# Shaping a minibinder against a Listeria booriae protein

The target is the ClpX-type ZB domain-containing protein from Listeria booriae.

Target sequence: MNNEIVSLYESFNKDGLALFTNKLIWFINKHKQIFSKFVFEDTLNEIKKFDAADFYLGTSEDNLEEVISSYSKQMKNATEERICYNVIHLIWDITTFMTQEVCPSCQDENLKIASSVDKTKIYKVCDNCLFTLLDNIFIDRPQEMIPATKEQVNDTEIR

Starting binder: RSYFRRRLLFFLYFFLFFFLSKNGLSVTAREAREIVKEFIALVDDDEDDVFERFRRYLEDYFNR

Computed backbone of the complex, before any changes:
Amino acid sequence: MNNEIVSLYESFNKDGLALFTNKLIWFINKHKQIFSKFVFEDTLNEIKKFDAADFYLGTSEDNLEEVISSYSKQMKNATEERICYNVIHLIWDITTFMTQEVCPSCQDENLKIASSVDKTKIYKVCDNCLFTLLDNIFIDRPQEMIPATKEQVNDTEIR
Amino acid sequence: RSYFRRRLLFFLYFFLFFFLSKNGLSVTAREAREIVKEFIALVDDDEDDVFERFRRYLEDYFNR
């Protein structure tokens, strides 16, 4: 597990964002029994079906290459739990569309477009303070969210 | 600092929501933020077992 994710991360610059994302999804599928210990089962079931082509790929990090290089070093001796959360964070950061709307609650981050696990609801959410909108109405953040697809993002007025 | 804090925040929020669900607990988003913020103030950045320490912190928090 450790050497495998390190090798995957070390290839990021060669692979580019789309291939790297699909390699992360493949890694999750390969190790699904381990991931199921730390990730909601319904969320994990959806992530296993992801294809990078279905998402607007990006990052909220100033330099994703440096982040992944740092993660590569940290993963050499990381626990399974730390590896799983690290991979899930990268999936979230890369596949979740970040809008240009500043969070009205904390003003420190831009809102992201997320989906309910059953894909029936589209949220705007803040990673920093958990501020969440459903249909422009403030709600408490749901415990489970997944990245919204291109199709879901396009169906909003946020573009 | 804010760069590291963002990554740690994601890890701890994800862990917290999973912990809450497994234990039949719930909190508001404000409460979740305060729990995580208080824990971050207690730990050094590069702890090998941060999730085990957070699990114990949460167990104490909800069992008092």

All structures and binding outcomes here are computed, and none has been checked by experiment.

## The first helix and its neighbours

On the binder's first helix, Leu9 grazes target Asn128 and Leu20 grazes target Gln143. How does L9W+L20Y look for binding?

Prediction: Poor; binding deteriorates sharply. No reliable complex emerges, perhaps because these margins cannot take large rings. The starting binder remains the parent sequence, on which the next step builds.

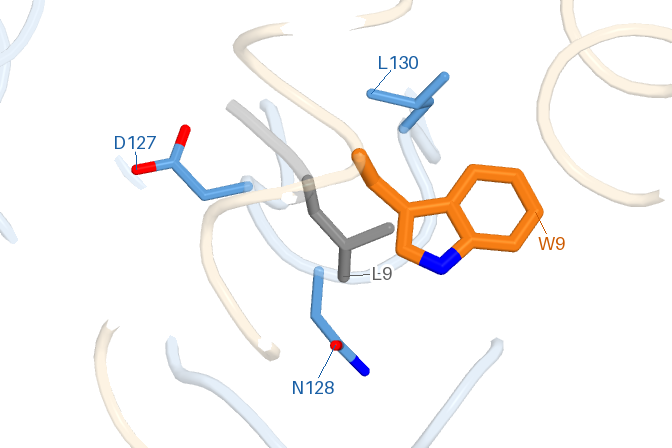
L9W near target Asp127, Asn128 and Leu130, with the old side chain gray, the new one orange and target residues blue. In every panel, a dashed line is a polar contact in that particular model; the description keeps to bonds found in a majority of the models.

Binder Phe10 rests against target Ile88, His89 and Trp92, and binder Phe51 against target Glu81, Arg82 and Tyr85. Would F10S+F51K be expected to raise or lower binding?

Prediction: Lower it greatly, with no dependable docking. Giving up both rings probably sacrifices too much buried surface.

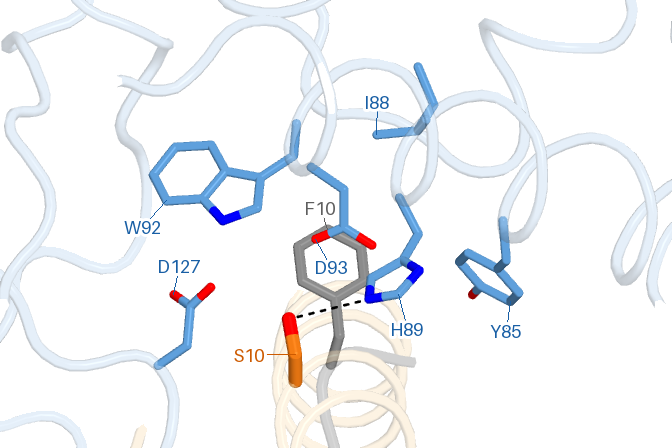
F10S near target Ile88, His89 and Trp92.

Binder Leu9 grazes target Asn128, while binder Phe11 meets target Tyr85 and Asn86, and binder Phe14 meets target Val39, Tyr85 and Ile88. Is binding enhanced by L9R+F11A+F14S?

Prediction: Yes, enhanced. Arg9 hydrogen-bonds to target Asn128 and Ser14 to target His89, while Ala11 makes only light contact. Smaller side chains may let the helix seat better, though the credit is shared. This becomes the parent sequence.

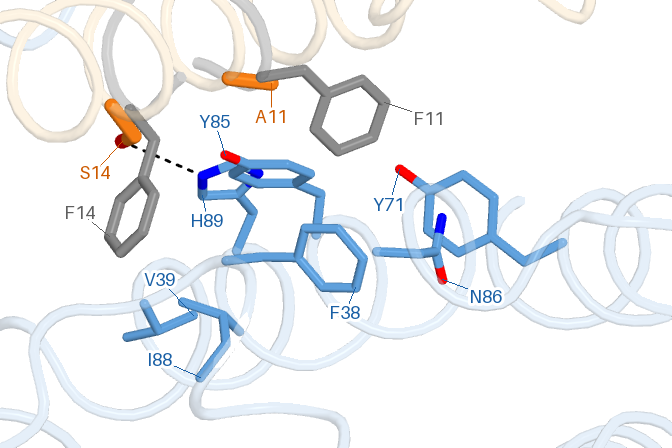
F14S and F11A near target Tyr85, Asn86 and His89.

Binder Arg6 forms a salt bridge with target Glu109. Binder Phe10 now touches target His89, Trp92 and Asp127, and binder Phe18 spans target Lys37, Phe38, Val39 and Phe40. How does R6K+F10R+F18L look?

Prediction: Unremarkable, with binding about unchanged. Lys6 keeps the bridge and Arg10 adds one to target Asp93, possibly offsetting Leu18's narrower reach. The parent sequence stays.

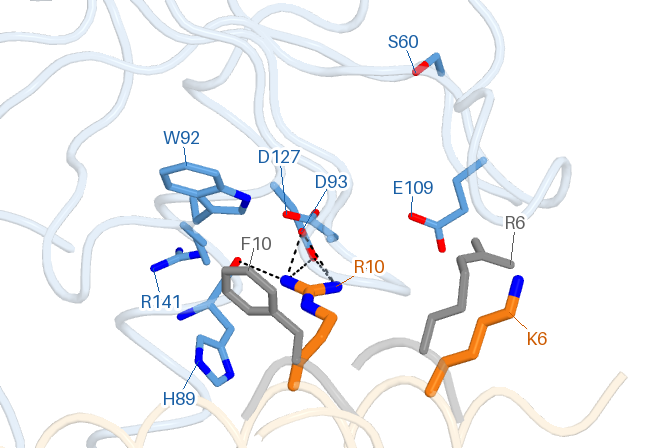
F10R and R6K near target Asp93, Glu109 and Asp127.

Binder Tyr3 touches target Glu61, Val67 and Tyr71 and hydrogen-bonds to target Asp93; binder Phe10 and Phe18 sit as before. Would Y3L+F10A+F18L raise or lower binding?

Prediction: Lower it, most likely. On the target, Leu3 retains only Val67, Ala10 only Asp127, and Leu18 loses Lys37. Binder Ser14 also loses its hydrogen bond. Trimming all three may remove too much support.

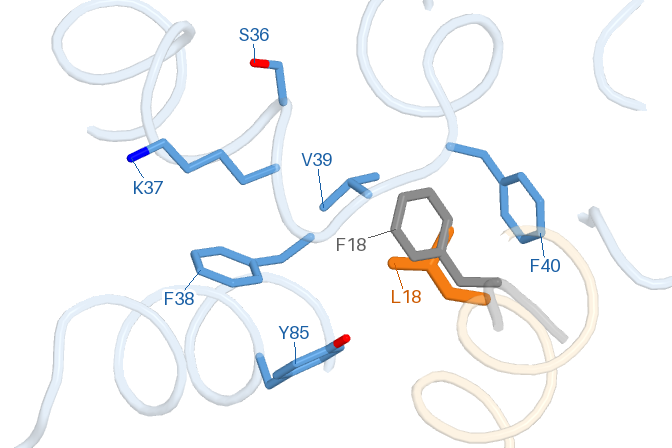
F18L near target Phe38, Val39 and Phe40.

Binder Phe18 still covers the target from Lys37 to Phe40. Is binding enhanced by F18L alone?

Prediction: No, essentially unaltered, so the parent sequence stays. Leu18 holds target Phe38 and Phe40, which apparently suffices. The previous step's loss therefore probably involves its other substitutions.

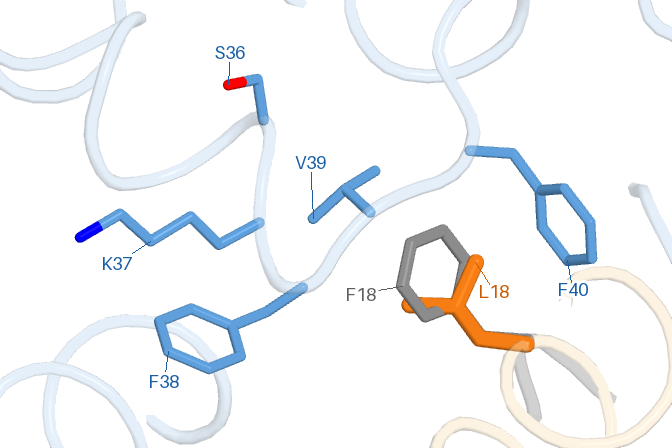
F18L beside the target stretch from Ser36 to Phe40.

## Around target Asn128, Asp140 and Val67

Binder Arg9 hydrogen-bonds to target Asn128, and binder Arg55, on the third helix, pairs with target Glu81. How does R9A+R55H look?

Prediction: Poor; binding deteriorates. Ala9 touches target Leu130 instead, His55 finds no lasting partner, and the binder shifts. The long polar side chains may have helped fix its position.

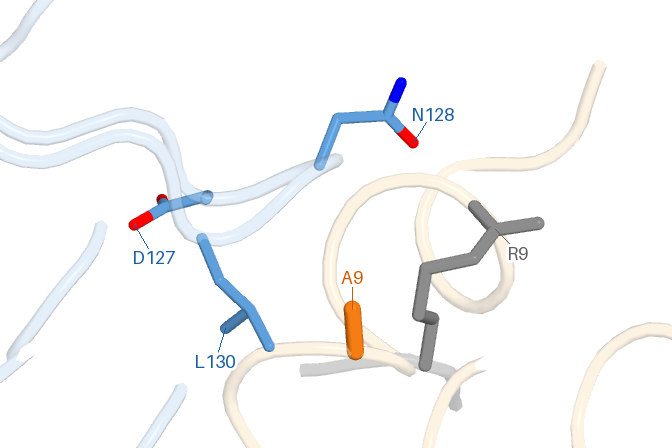
R9A near target Asp127, Asn128 and Leu130.

Binder Phe10 lies against target His89, Trp92 and Asp127. On the second helix, binder Ala29 touches target Leu130 and bonds through its backbone to target Asp140. Would F10K+A29T raise or lower binding?

Prediction: Raise it, most likely. Lys10 stays beside acidic target Asp127, plausibly a good charge match. Thr29 keeps alanine's contacts and adds hydrogen bonds to target Asp140 and the target Arg141 backbone. Either could help, and both enter the parent sequence.

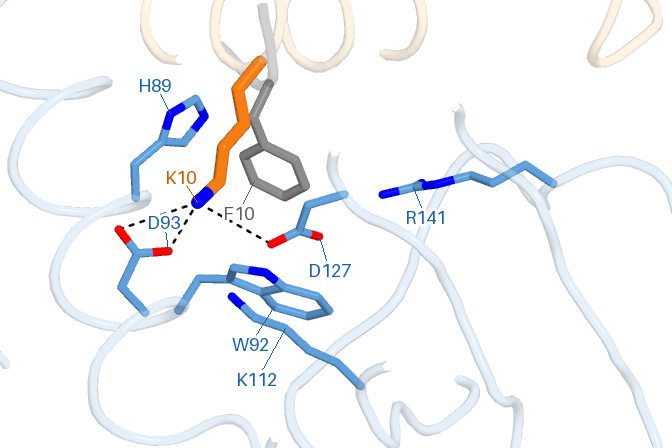
F10K near target His89, Trp92 and Asp127.

Binder Tyr3 now only brushes target Val67 and Tyr71. Is binding enhanced by Y3L?

Prediction: Yes, enhanced, and it is carried forward. Leu3 has no persistent target contact, so contacts do not explain the gain. When tried earlier, this substitution had different companions and replaced a well-engaged tyrosine.

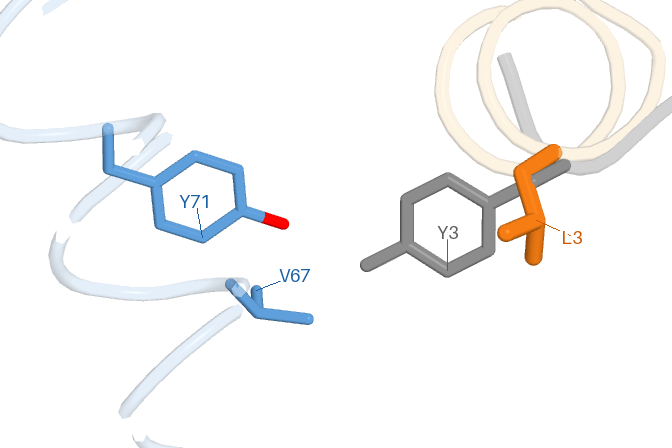
Y3L near target Val67 and Tyr71.

## The Leu130 patch and the binder's loops

Binder Phe17 lies across target Leu130, Arg141 and Gln143, and binder Phe51 against target Glu81 and Tyr85. How does F17M+F51W look?

Prediction: Poor; binding deteriorates. Trp51 keeps the same partners, but Met17 loses target Leu130. A flexible chain may cover this patch less well than a phenyl ring, although Trp51 could also be responsible.

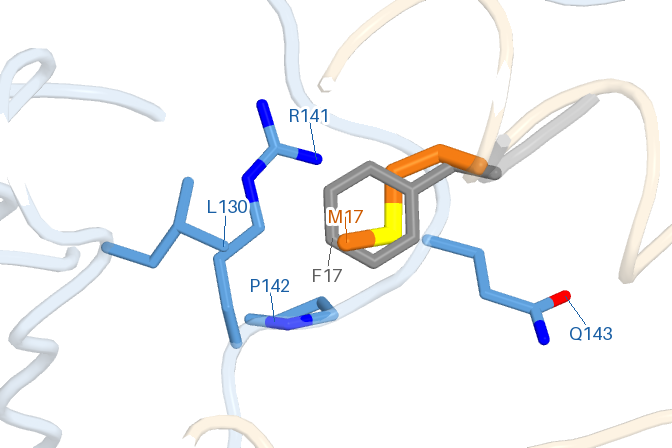
F17M near target Leu130, Arg141 and Gln143.

Binder Phe4 skims target Arg82, binder Thr28 skims target Asp140, and binder Asp45, in a loop, has no regular partner. Would F4E+T28S+D45P raise or lower binding?

Prediction: Raise it, most likely. Glu4 and Ser28 remain peripheral, but the backbones of binder Pro45 and Glu47 now hydrogen-bond to target Arg82. Proline may stiffen the loop in a useful shape. All three join the parent sequence.

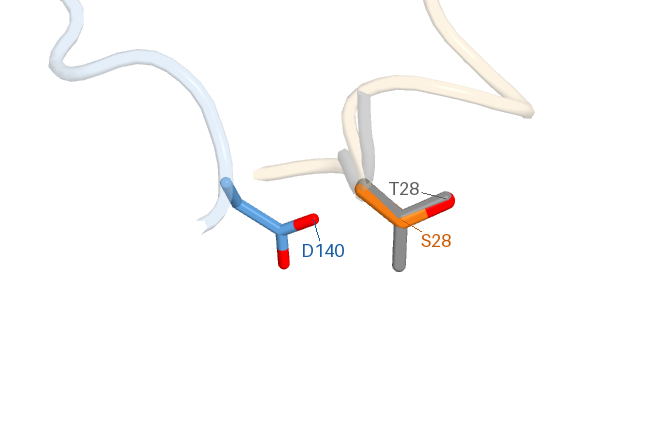
T28S beside target Asp140.

Binder Arg6 pairs with target Glu109, binder Thr29 engages target Leu130, Asp140 and Arg141, and binder Arg33 bonds to the target Cys129 backbone. Is binding enhanced by R6N+T29W+R33S?

Prediction: No, greatly diminished. Trp29 reaches further, to target Phe131 and Phe138, but Asn6 and Ser33 make only faint contact. The extra surface apparently cannot repay the lost salt bridge and hydrogen bonds.

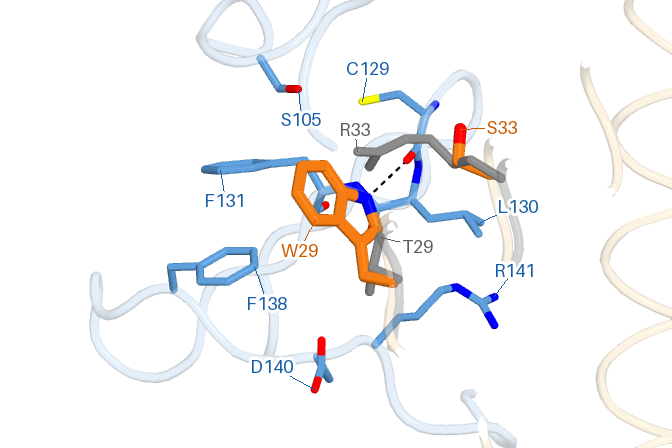
T29W and R33S near target Cys129, Leu130, Phe131 and Asp140.

## The Phe40 and Gln143 side, and the Arg82 edge

Binder Phe18 covers target Lys37 through Phe40, and binder Leu25 bonds through its backbone to target Gln143. How does F18N+L25A look?

Prediction: Poor; binding deteriorates. Ala25 preserves its bond. Asn18 hydrogen-bonds to the target Phe40 backbone but abandons target Phe38, suggesting that this aromatic patch prefers a nonpolar partner.

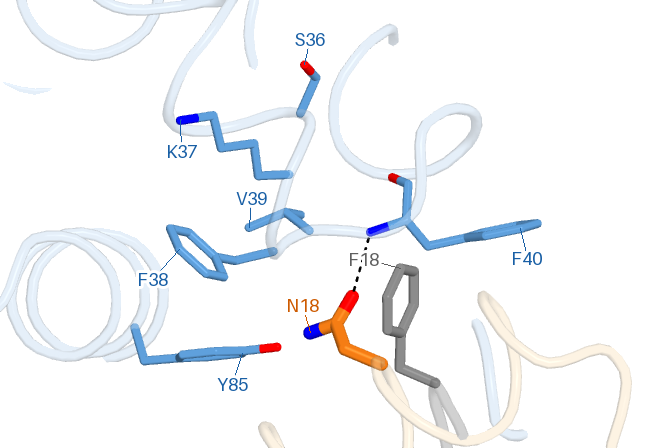
F18N near target Phe38, Val39, Phe40 and Tyr85.

Binder Phe17 still meets target Leu130, Arg141 and Gln143, and binder Phe51 target Glu81 and Tyr85. Would F17W+F51K raise or lower binding?

Prediction: Lower it severely; the model finds no convincing placement. Tryptophan may crowd its site. Lys51 also appeared in an earlier collapse, making it a suspect, though it is never tested alone.

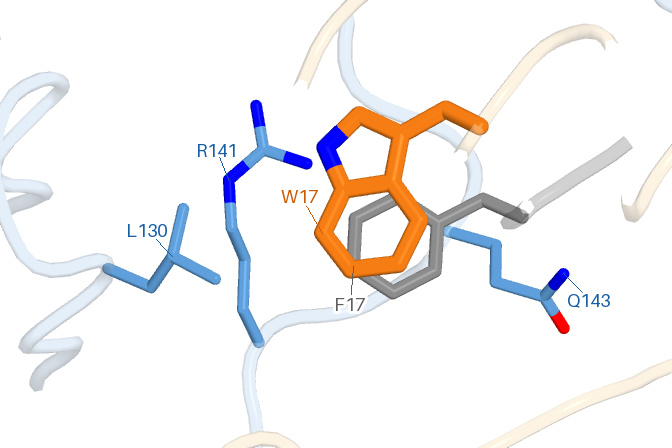
F17W near target Leu130, Arg141 and Gln143.

Binder Leu20 grazes target Gln143, while the backbones of binder Leu25 and Pro45 bond to target Gln143 and Arg82, respectively. Is binding enhanced by L20F+L25I+P45D?

Prediction: No, greatly diminished. Phe20 gains nothing, Ile25 loses its bond, and binder Asp45 and Glu47 both lack the bonds to target Arg82. Altered shapes in the two loops are a plausible cause.

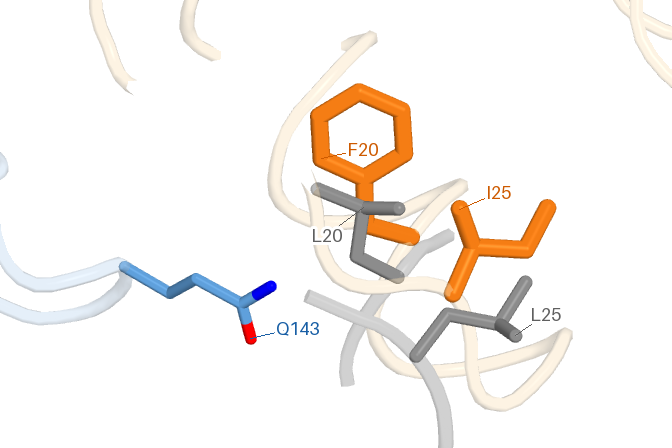
L25I and L20F beside target Gln143.

Binder Phe15 touches target Tyr85, binder Phe18 covers target Lys37 through Phe40, and the binder Glu47 backbone bonds to target Arg82. How does F15M+F18H+E47Q look?

Prediction: Poor; binding deteriorates. Met15 retains target Tyr85, but Gln47 loses its bond. His18 touches target Phe38 and Phe40 just as leucine did, so any cost there may come from its polarity.

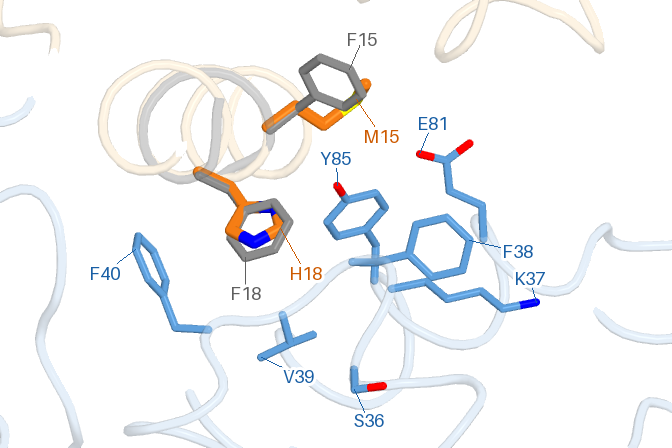
F18H and F15M near target Phe38, Phe40 and Tyr85.

Binder Arg1 has no stable target contact, and binder Phe18 still spans target Lys37 through Phe40. Would R1M+F18L raise or lower binding?

Prediction: Raise it, most likely, giving a new parent sequence. Met1 stays clear of the target and Leu18 holds target Phe38 and Phe40. Salt bridges elsewhere disappear, so contacts do not explain the gain, and F18L alone was neutral earlier.

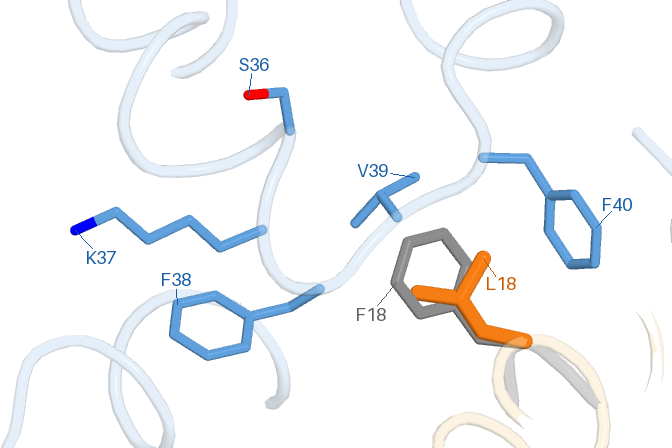
F18L near target Lys37, Phe38, Val39 and Phe40.

Binder Ala11 sits against target Tyr85, binder Ser21 against target Phe40, and binder Thr29 among target Leu130, Asp140 and Arg141. Is binding enhanced by A11N+S21W+T29L?

Prediction: No, greatly diminished, with no trustworthy complex. Each substitution enlarges a small interface residue, so crowding is plausible, and leucine also lacks threonine's hydroxyl.

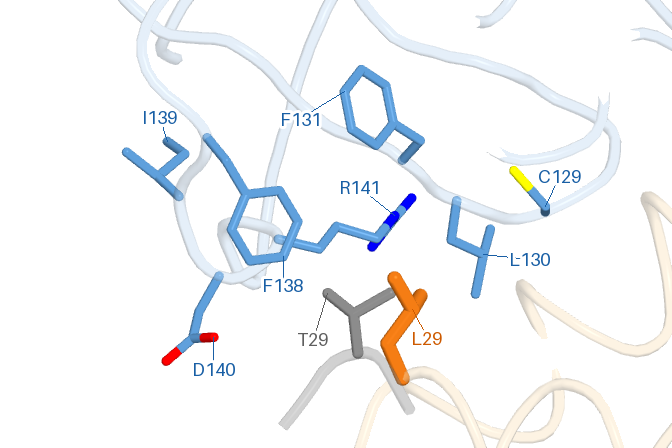
T29L near target Leu130, Asp140 and Arg141.

## What the target wants

The best design comes from the R1M+F18L step. It has a confidently modelled interface and is predicted to bind far better than the start.

Final binder: MSLERRRLRKALYSFLFLFLSKNGLSVSTREAREIVKEFIALVDPDEDDVFERFRRYLEDYFNR

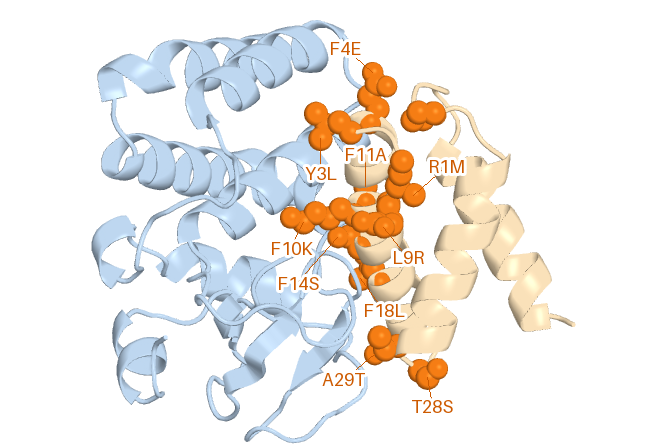
The final complex, with the target pale blue, the binder pale orange and side chains that differ from the start as orange spheres.

The predictions favor nonpolar cover at the main patches: binder Tyr13 and Phe17 over target Leu130, binder Leu18 (or phenylalanine) against target Phe38 and Phe40, and binder Phe51 beside target Tyr85. Between them, they favor small binder residues: Ala11 and Ser14 facing target Tyr85 and His89, and Ser21 facing target Phe40.

Hydrogen bonds complete the modelled interface. Binder Arg7, Arg9, Thr29 and Arg33 engage target Tyr71, Asn128, Asp140 with Arg141, and Cys129, respectively. The backbone of binder Leu25 holds target Gln143, and those of binder Pro45 and Glu47 hold target Arg82.

The predictions discourage tryptophan at binder positions 9, 17, 21 and 29, polar residues at 18, lysine at 51, and changes that cost the loops their backbone bonds. Each warning comes from combined substitutions, so the share of any one position remains uncertain.